Substitutions in a nanobody against a GntR family regulator

The target is a regulatory GntR family protein from Micromonosporaceae: MPVKPKWEQLVDHLRSQIESGELSPGDQLPSTAQLREQHNVSTTVVRRAILMLQMQGIVQGVHGLGVFVADRDEAAGS

The starting nanobody, numbered sequentially along its chain: QVQLQESGGGLVQAGGSLRLSCAASEHPGSDDVMGWFRQAPGKEREFVAAIYGSGTGAYYADSVKGRFTISRDNAKRTQYLQMSSLKPEDTAVYYCAALLPGDDSDYDDAMEYWGQGTQVTVSS

This is the structural model for those sequences.
């Protein structure tokens, strides 16, 4: 069984989904309620994980709409 | 409104070390995320390192893992980026950043704060 904190486990899981293409740039992440239920974790755990993904630039928040997979590799249209 | 101020940048020889500091005007909470980004001329701003406000968990970009260490001094409202084994490719403006959680559902209301940046130049 994993011994990592739950928020670290959730960060790693979501990163894996994004790296594998299961979640693609521009896709919206599940809501806080959905992540709580899907992973059997608290709201605090979900918020910690998402905030860390946001800091890393892997996801981005759009105020009032949700959290989306970032398009970092496609930002340079030059 | 949180203000962040970086310091400690400068010119250093390749292989050298430098420590950046970021002081916050207000106390970031334990659930906040603090971090560093950098931007070299002609490139996009890129993630360098992050740490939770609680002092748990640190994440690093692959390009700096093993060479840089992020840490916090909660009593001083200051975070540090210890840079070692510096390379010319580390030359950039380094920005301190903070993300504070909001209270709204759907975690789409994080508040984002940035410093003005500090120049790090690594000579070959």
């Amino acid at each position: 069984m994993p011994v990592k904190p739950k928020w670290e486990q959730l960060v790693d899981h979501l990163r894996s989904q994004i790296e594998s293409g299961e979640l693609s740039p521009g896709d919206q992440l599940p809501s806080t309620a959905q992540l709580r239920e899907q992973h059997n974790v608290s709201t605090t755990v979900v918020r910690r994980a998402i905030l860390m993904l946001q800091m890393q630039g892997i996801v981005q928040g759009v105020h009032g709409l949700g959290v989306f997979v970032a398009d970092r590799d496609e930002a340079a249209g030059s | 409104q949180v203000q962040l101020q970086e310091s400690g940048g400068g010119l250093v020889q390749a292989g050298g070390s430098l420590r950046l500091s970021c002081a916050a005007s207000e106390h970031p909470g334990s659930d906040d995320v603090m971090g560093w980004f950098r931007q070299a001329p002609g490139k996009e701003r890129e993630f360098v390192a992050a740490i939770y406000g609680s002092g748990t968990g640190a994440y690093y970009a692959d390009s700096v893992k093993g060479r840089f260490t992020i840490s916090r001094d909660n009593a001083k409202r200051t975070q540090y980026l210890q840079m070692s084994s510096l390379k010319p490719e580390d030359t950039a403006v380094y920005y301190c950043a903070a993300l504070l959680p909001g209270d709204d559902s759907d975690y789409d209301d994080a508040m984002e704060y940035w410093g003005q940046g500090t120049q790090v130049t690594v000579s070959s």

Every structure and every change in binding described here is predicted, not measured.

Is p.Ala98Leu with p.Asp106Ser expected to increase the binder's affinity for the target? No; little change is expected. In CDR3, residue 98 only grazes target Met55, whether alanine or leucine, and residue 106 stays at the fringe of target Thr32 and Val67. Neither gains a real contact, and the starting design remains the incumbent.

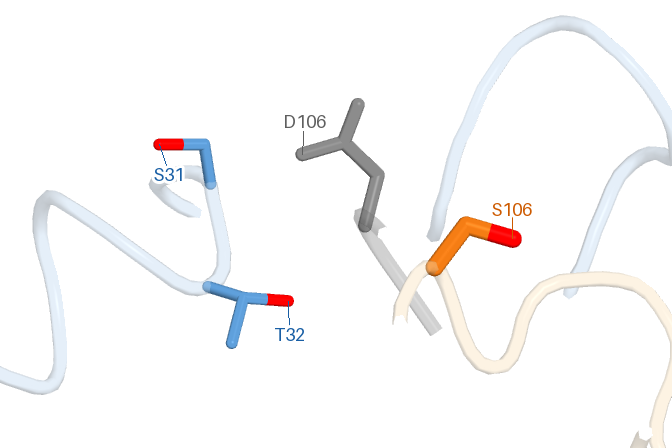
Binder p.Asp106Ser beside target Ser31 and Thr32, with the old side chain gray, the new one orange and target residues blue. In every panel, a dashed line is a polar contact in that particular model; the text follows the consensus of the predictions, so the two can differ.

How would binding shift if the binder took on p.Gly35Ile, p.Ala97Asp and p.Ala98Ile? It would likely weaken sharply. All three small residues originally skim target Met55, and the candidate cannot be placed reliably on the target. Added bulk or charge at the bases of CDR1 and CDR3 may disturb the fold, but no single substitution can be blamed.

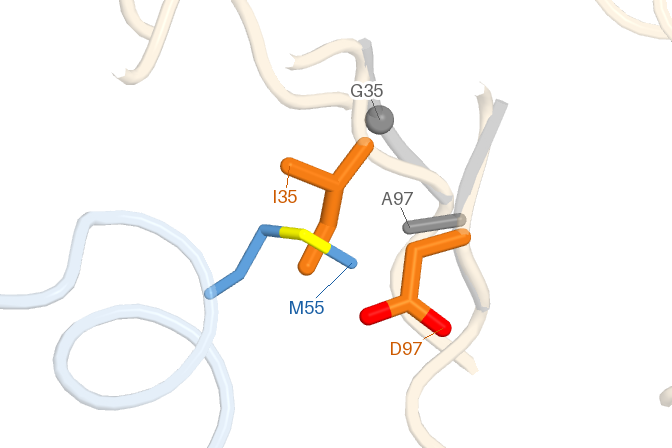
Binder p.Ala97Asp and p.Gly35Ile, laid onto the incumbent's pose near target Met55.

Would p.Asp108Phe hurt the binder's grip? No, predicted binding holds steady, so the incumbent stays. The CDR3 aspartate hydrogen-bonds to the backbone of target Gly64, Leu65 and Gly66. Phenylalanine instead lies against target Arg47, Ile50 and Val67, while binder Tyr107 reaches target Leu65 and binder Asp109 bonds to target His63. The new contacts seem to repay the lost ones.

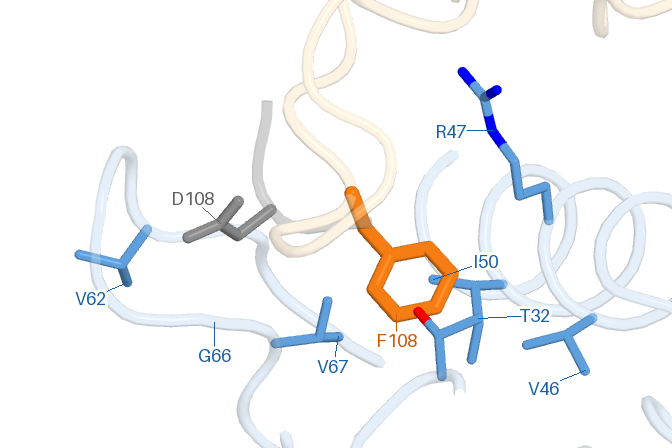
Binder p.Asp108Phe among target Arg47, Ile50, Gly66 and Val67.

Judge the candidate with p.Tyr52Arg and p.Tyr59Ala: does binding drop? Yes, it is predicted to drop steeply. In CDR2, Tyr52 rests against target Trp7, Arg48 and Met52, and binder Tyr59 against target Val11, Met52 and Gln56. No dependable complex emerges, plausibly because this largely nonpolar patch loses both of the rings that cover it.

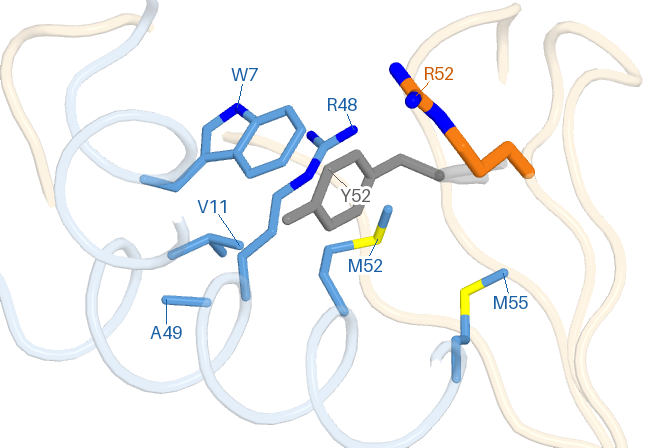
Binder p.Tyr52Arg with target Trp7, Arg48, Met52 and Met55.

Should I expect p.Tyr52Arg with p.Gly102Ser to boost binding? No, expect a large decline, again with no trustworthy pose. Binder Gly102 has no lasting target contact, so suspicion falls on the arginine, which would put a positive charge beside target Arg48. An effect of serine on the shape of CDR3 cannot be excluded.

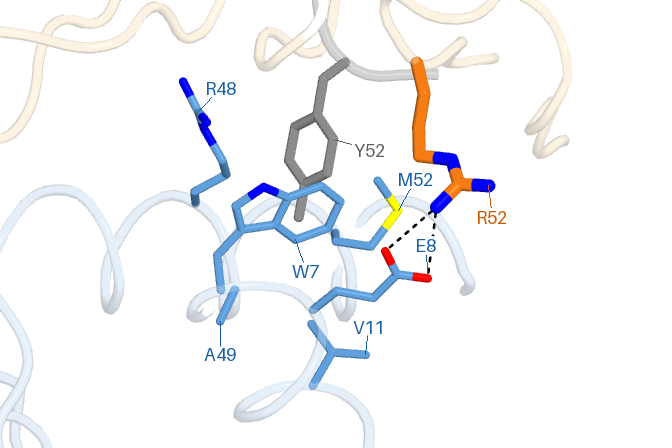
Binder p.Tyr52Arg with target Trp7, Glu8, Arg48 and Met52.

Do p.Gly57Phe and p.Ala97Pro leave binding better or worse than the incumbent's? Far worse, by prediction. Binder Gly57 only brushes target Met52, as binder Ala97 does target Met55, and the candidate's placement is uncertain. Proline could disrupt the strand leading into CDR3, or phenylalanine could crowd CDR2.

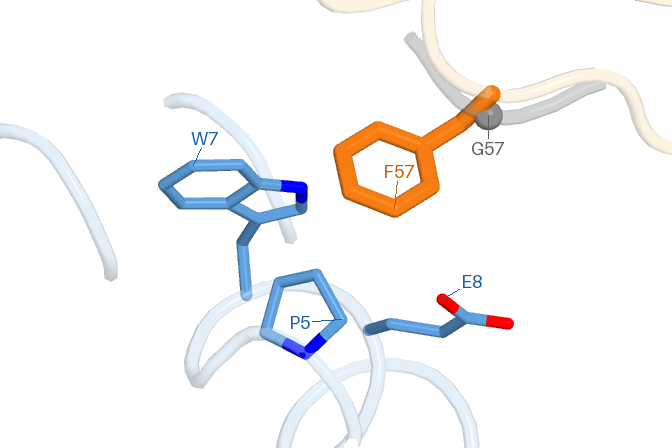
Binder p.Gly57Phe, laid onto the incumbent's pose near target Pro5, Trp7 and Glu8.

Is p.Thr56Phe with p.Leu99Trp expected to increase affinity? No; a decrease is expected. Leu99 in CDR3 fits against Leu51, Gln54 and Met55 on a target helix, and tryptophan loses the Gln54 contact, perhaps because its broad ring fits less closely. The new CDR2 phenylalanine offers little in return, merely grazing target Glu8 where threonine grazed Trp7.

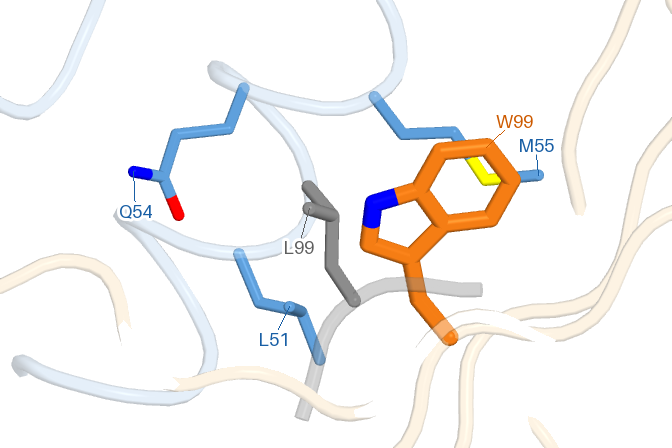
Binder p.Leu99Trp against target Leu51, Gln54 and Met55.

How would binding shift with p.Tyr52Thr and p.Gly102Arg? It would probably not shift, and neither is kept. Threonine still touches target Trp7 but gives up Met52 and Arg48, including a hydrogen bond to the latter's backbone. Meanwhile binder Arg102 meets target His63, binder Tyr59 gains target Trp7, and binder Asp109 gains target Gly61. These additions may offset the missing ring.

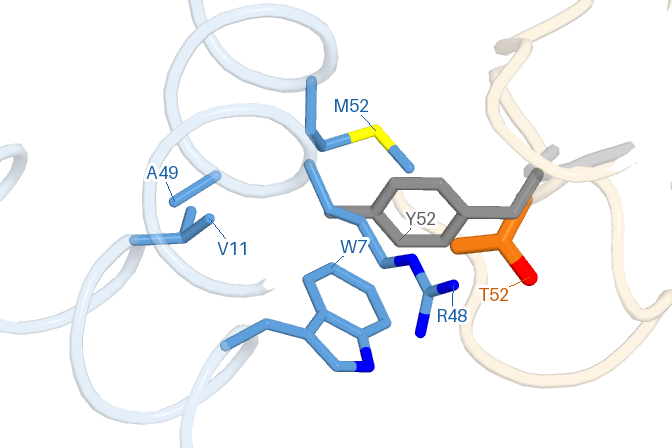
Binder p.Tyr52Thr with target Trp7, Arg48 and Met52.

Would p.Glu112Arg hurt the binder's grip? No, it is predicted to improve it, and this candidate becomes the incumbent. The CDR3 glutamate has no stable partner on the target, whereas arginine lies against target Met55 and hydrogen-bonds to the backbone of Gln54 and Met55. These sit near the end of a helix, where exposed carbonyls should suit a positive hydrogen-bond donor. The binder's framework joins in, with Phe37 reaching target Gln56 and Ala75, and binder Arg45 reaching target Ala76, although binder Asp31 loses its salt bridge to target Arg48.

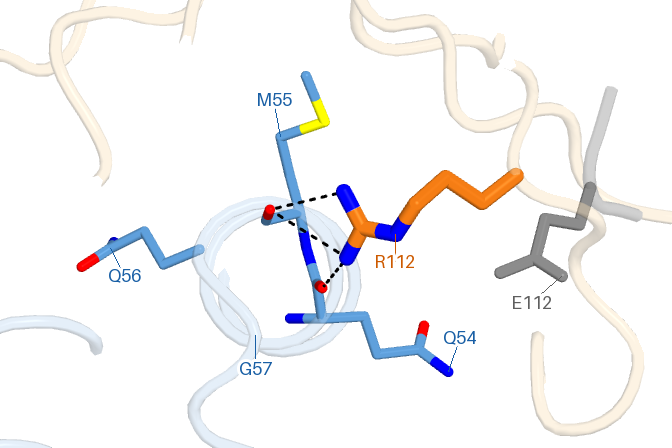
Binder p.Glu112Arg beside target Gln54, Met55, Gln56 and Gly57.

Judge the p.Ala50Phe candidate: does binding drop? Yes, modelled binding drops heavily, and no convincing complex forms. Ala50 in CDR2 sits directly against target Met52. The likely explanation is that a space suited to a methyl group cannot take an aromatic ring.

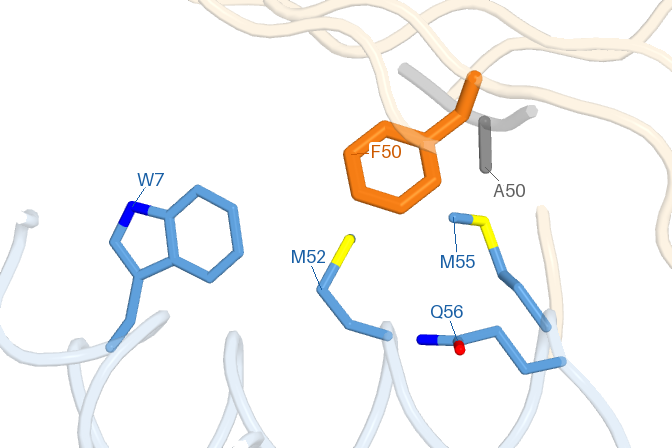
Binder p.Ala50Phe with target Trp7, Met52, Met55 and Gln56.

Should I expect p.Tyr52Trp, p.Ala58Asn and p.Tyr59Asn to boost binding? No, expect a steep decline. The incumbent's Tyr59 spans target Trp7, Glu8, Val11, Met52 and Gln56 and hydrogen-bonds to Asp12 and Arg15; the shorter asparagine retains only Arg15 and Gln56. Binder Trp52 touches target Arg48 and Leu51 but leaves Trp7 and Met52. Binder residue 58 stays peripheral, and Phe37 loses target Ala75. Uncovering the nonpolar patch probably matters most.

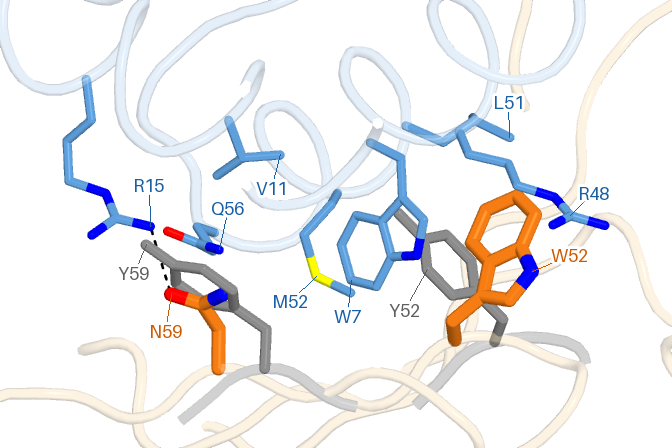
Binder p.Tyr59Asn and p.Tyr52Trp with target Trp7, Arg15, Arg48, Leu51 and Gln56.

Do p.Tyr59Gly, p.Asp109Tyr and p.Ala110Leu leave binding better or worse? Much worse in the prediction, with no reliable pose. Glycine removes the whole side chain that links binder position 59 to two target helices. That is a plausible cause, though the CDR3 substitutions also add bulk near target His63, Leu51 and Gln54.

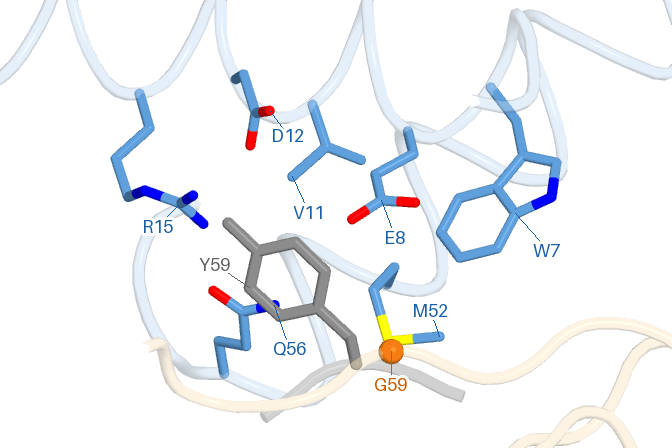
Binder p.Tyr59Gly with target Trp7, Val11, Asp12, Arg15 and Met52.

Are p.Tyr52Phe, p.Asp108Phe and p.Ala110Thr expected to increase affinity? Yes, an increase is expected, and all three are carried forward. Binder Phe52 keeps target Trp7, Arg48 and Met52 covered without tyrosine's hydrogen bond. Binder Phe108 trades contacts along target Gly61 to Gly66 for Arg47, Ile50, Gln54 and Val67, and its backbone bonds to Gln54, replacing a similar bond from binder Tyr107. Binder Thr110 also hydrogen-bonds to that glutamine, which alanine hardly reached. Elsewhere, binder Ala50, Tyr107 and Asp109 gain interactions with target Met55, Gly64 and His63, respectively. Since p.Asp108Phe alone was neutral in the starting design, the gain may depend on its companions.

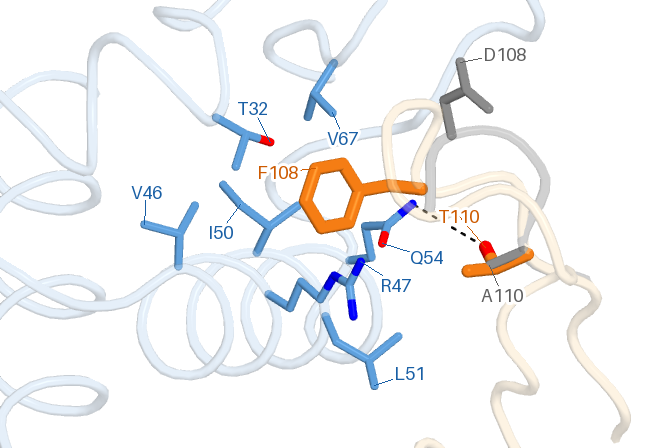
Binder p.Asp108Phe and p.Ala110Thr with target Arg47, Ile50, Gln54 and Val67.

How would binding shift if the binder took on p.Met34Val and p.Leu100Val? It would probably strengthen, and both join the incumbent. The contacts do not explain why: residue 34 in CDR1 still only skims target Met55, and residue 100 in CDR3 has no persistent target contact before or after. An indirect effect on loop shape is possible.

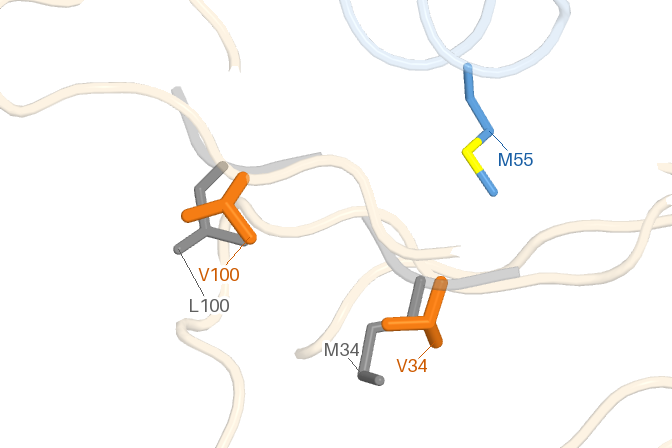
Binder p.Met34Val and p.Leu100Val with target Met55.

Would p.Pro28Ile with p.Ser30Asp hurt the binder's grip? No, computed binding stays about level, and the incumbent is unchanged. Neither CDR1 position engages the target consistently in either form. Binder Asp109 loses its hold on target His63 at no evident net cost.

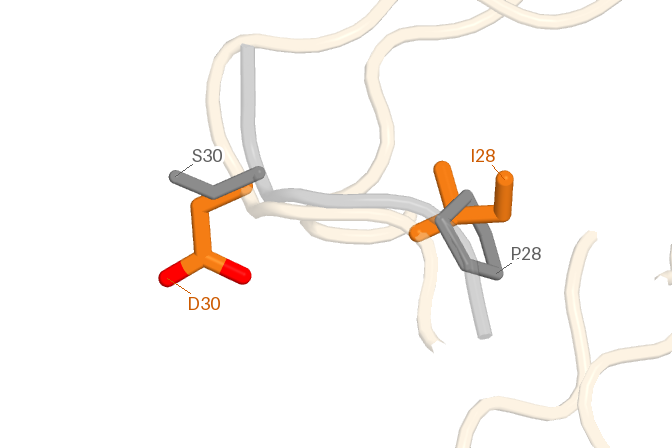
Binder p.Ser30Asp and p.Pro28Ile, with no target residue close enough to draw.

Judge the candidate with p.Phe52Thr, p.Gly57Asn and p.Ser105Asn: does binding drop? Yes, a large drop is predicted, and the pose becomes uncertain. The substitutions remove the ring covering target Trp7, Arg48 and Met52, a flexible CDR2 glycine, and a CDR3 serine bonded to target Arg47. Threonine at 52 was tolerated earlier alongside p.Gly102Arg, so it cannot simply take the blame.

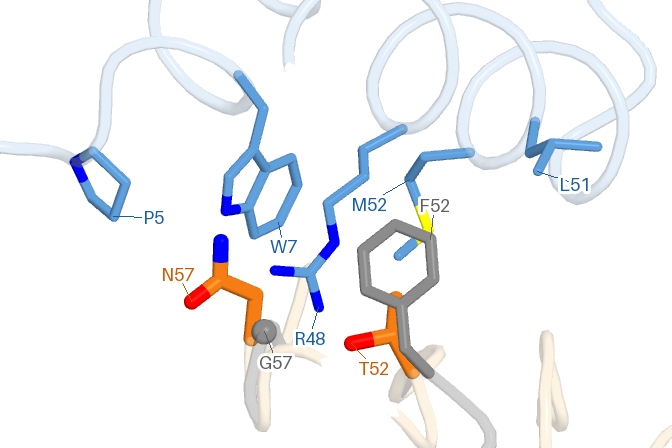
Binder p.Phe52Thr and p.Gly57Asn, laid onto the incumbent's pose near target Trp7, Arg48 and Met52.

Should I expect p.Asp104Gly with p.Tyr107Ser to boost binding? No, expect no real change, and neither is adopted. Binder Tyr107 leans on target loop residues His63 and Gly64, while serine only brushes Gly61 and His63. Binder residue 104 stays marginal. A new hydrogen bond from the backbone of binder Ser105 to target Arg47 may compensate.

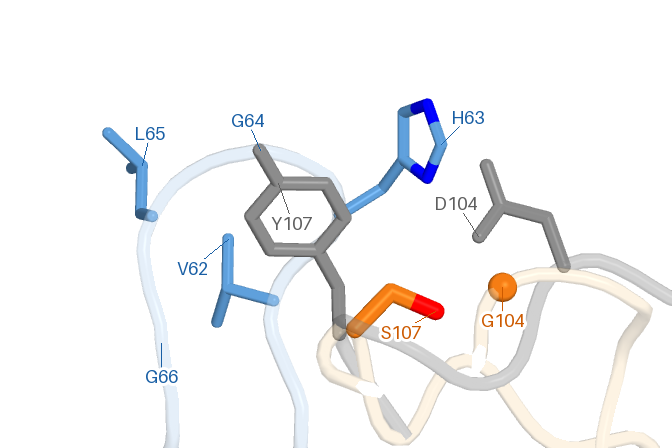
Binder p.Tyr107Ser and p.Asp104Gly beside target Val62 through Gly66.

The best design overall carries p.Met34Val, p.Tyr52Phe, p.Leu100Val, p.Asp108Phe, p.Ala110Thr and p.Glu112Arg. It has a confidently modelled interface and is predicted to bind far better than the start.

Its sequence: QVQLQESGGGLVQAGGSLRLSCAASEHPGSDDVVGWFRQAPGKEREFVAAIFGSGTGAYYADSVKGRFTISRDNAKRTQYLQMSSLKPEDTAVYYCAALVPGDDSDYFDTMRYWGQGTQVTVSS

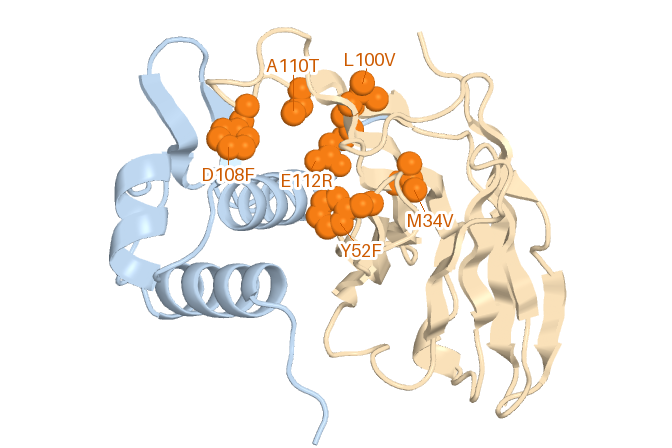
The whole final complex, with the target pale blue, the binder pale orange and side chains that differ from the start as orange spheres.

What does this target want from a binder? The predictions favor close nonpolar cover of target Leu51, Met52 and Met55, supplied by binder Val33, Phe37, Ala50, Leu99 and Pro101. In CDR2 they favor a small residue at 50, phenylalanine or tyrosine at 52, and tyrosine at 59, which combines broad packing with hydrogen bonds to target Asp12 and Arg15.

In CDR3, arginine at 112, bonding to the target's helix end, is the only gain isolated to one substitution. Binder Phe108 against target Ile50 and Val67, and binder Thr110 bonding to target Gln54, are favored together with Phe52. The valines at binder positions 34 and 100 are favored as a pair.

The predictions argue against a bulky ring at binder position 50. Less certainly, because these substitutions came in groups, they disfavor arginine or tryptophan at 52, tryptophan at 99, shortening Tyr59, and replacing the small Gly57 or Ala97.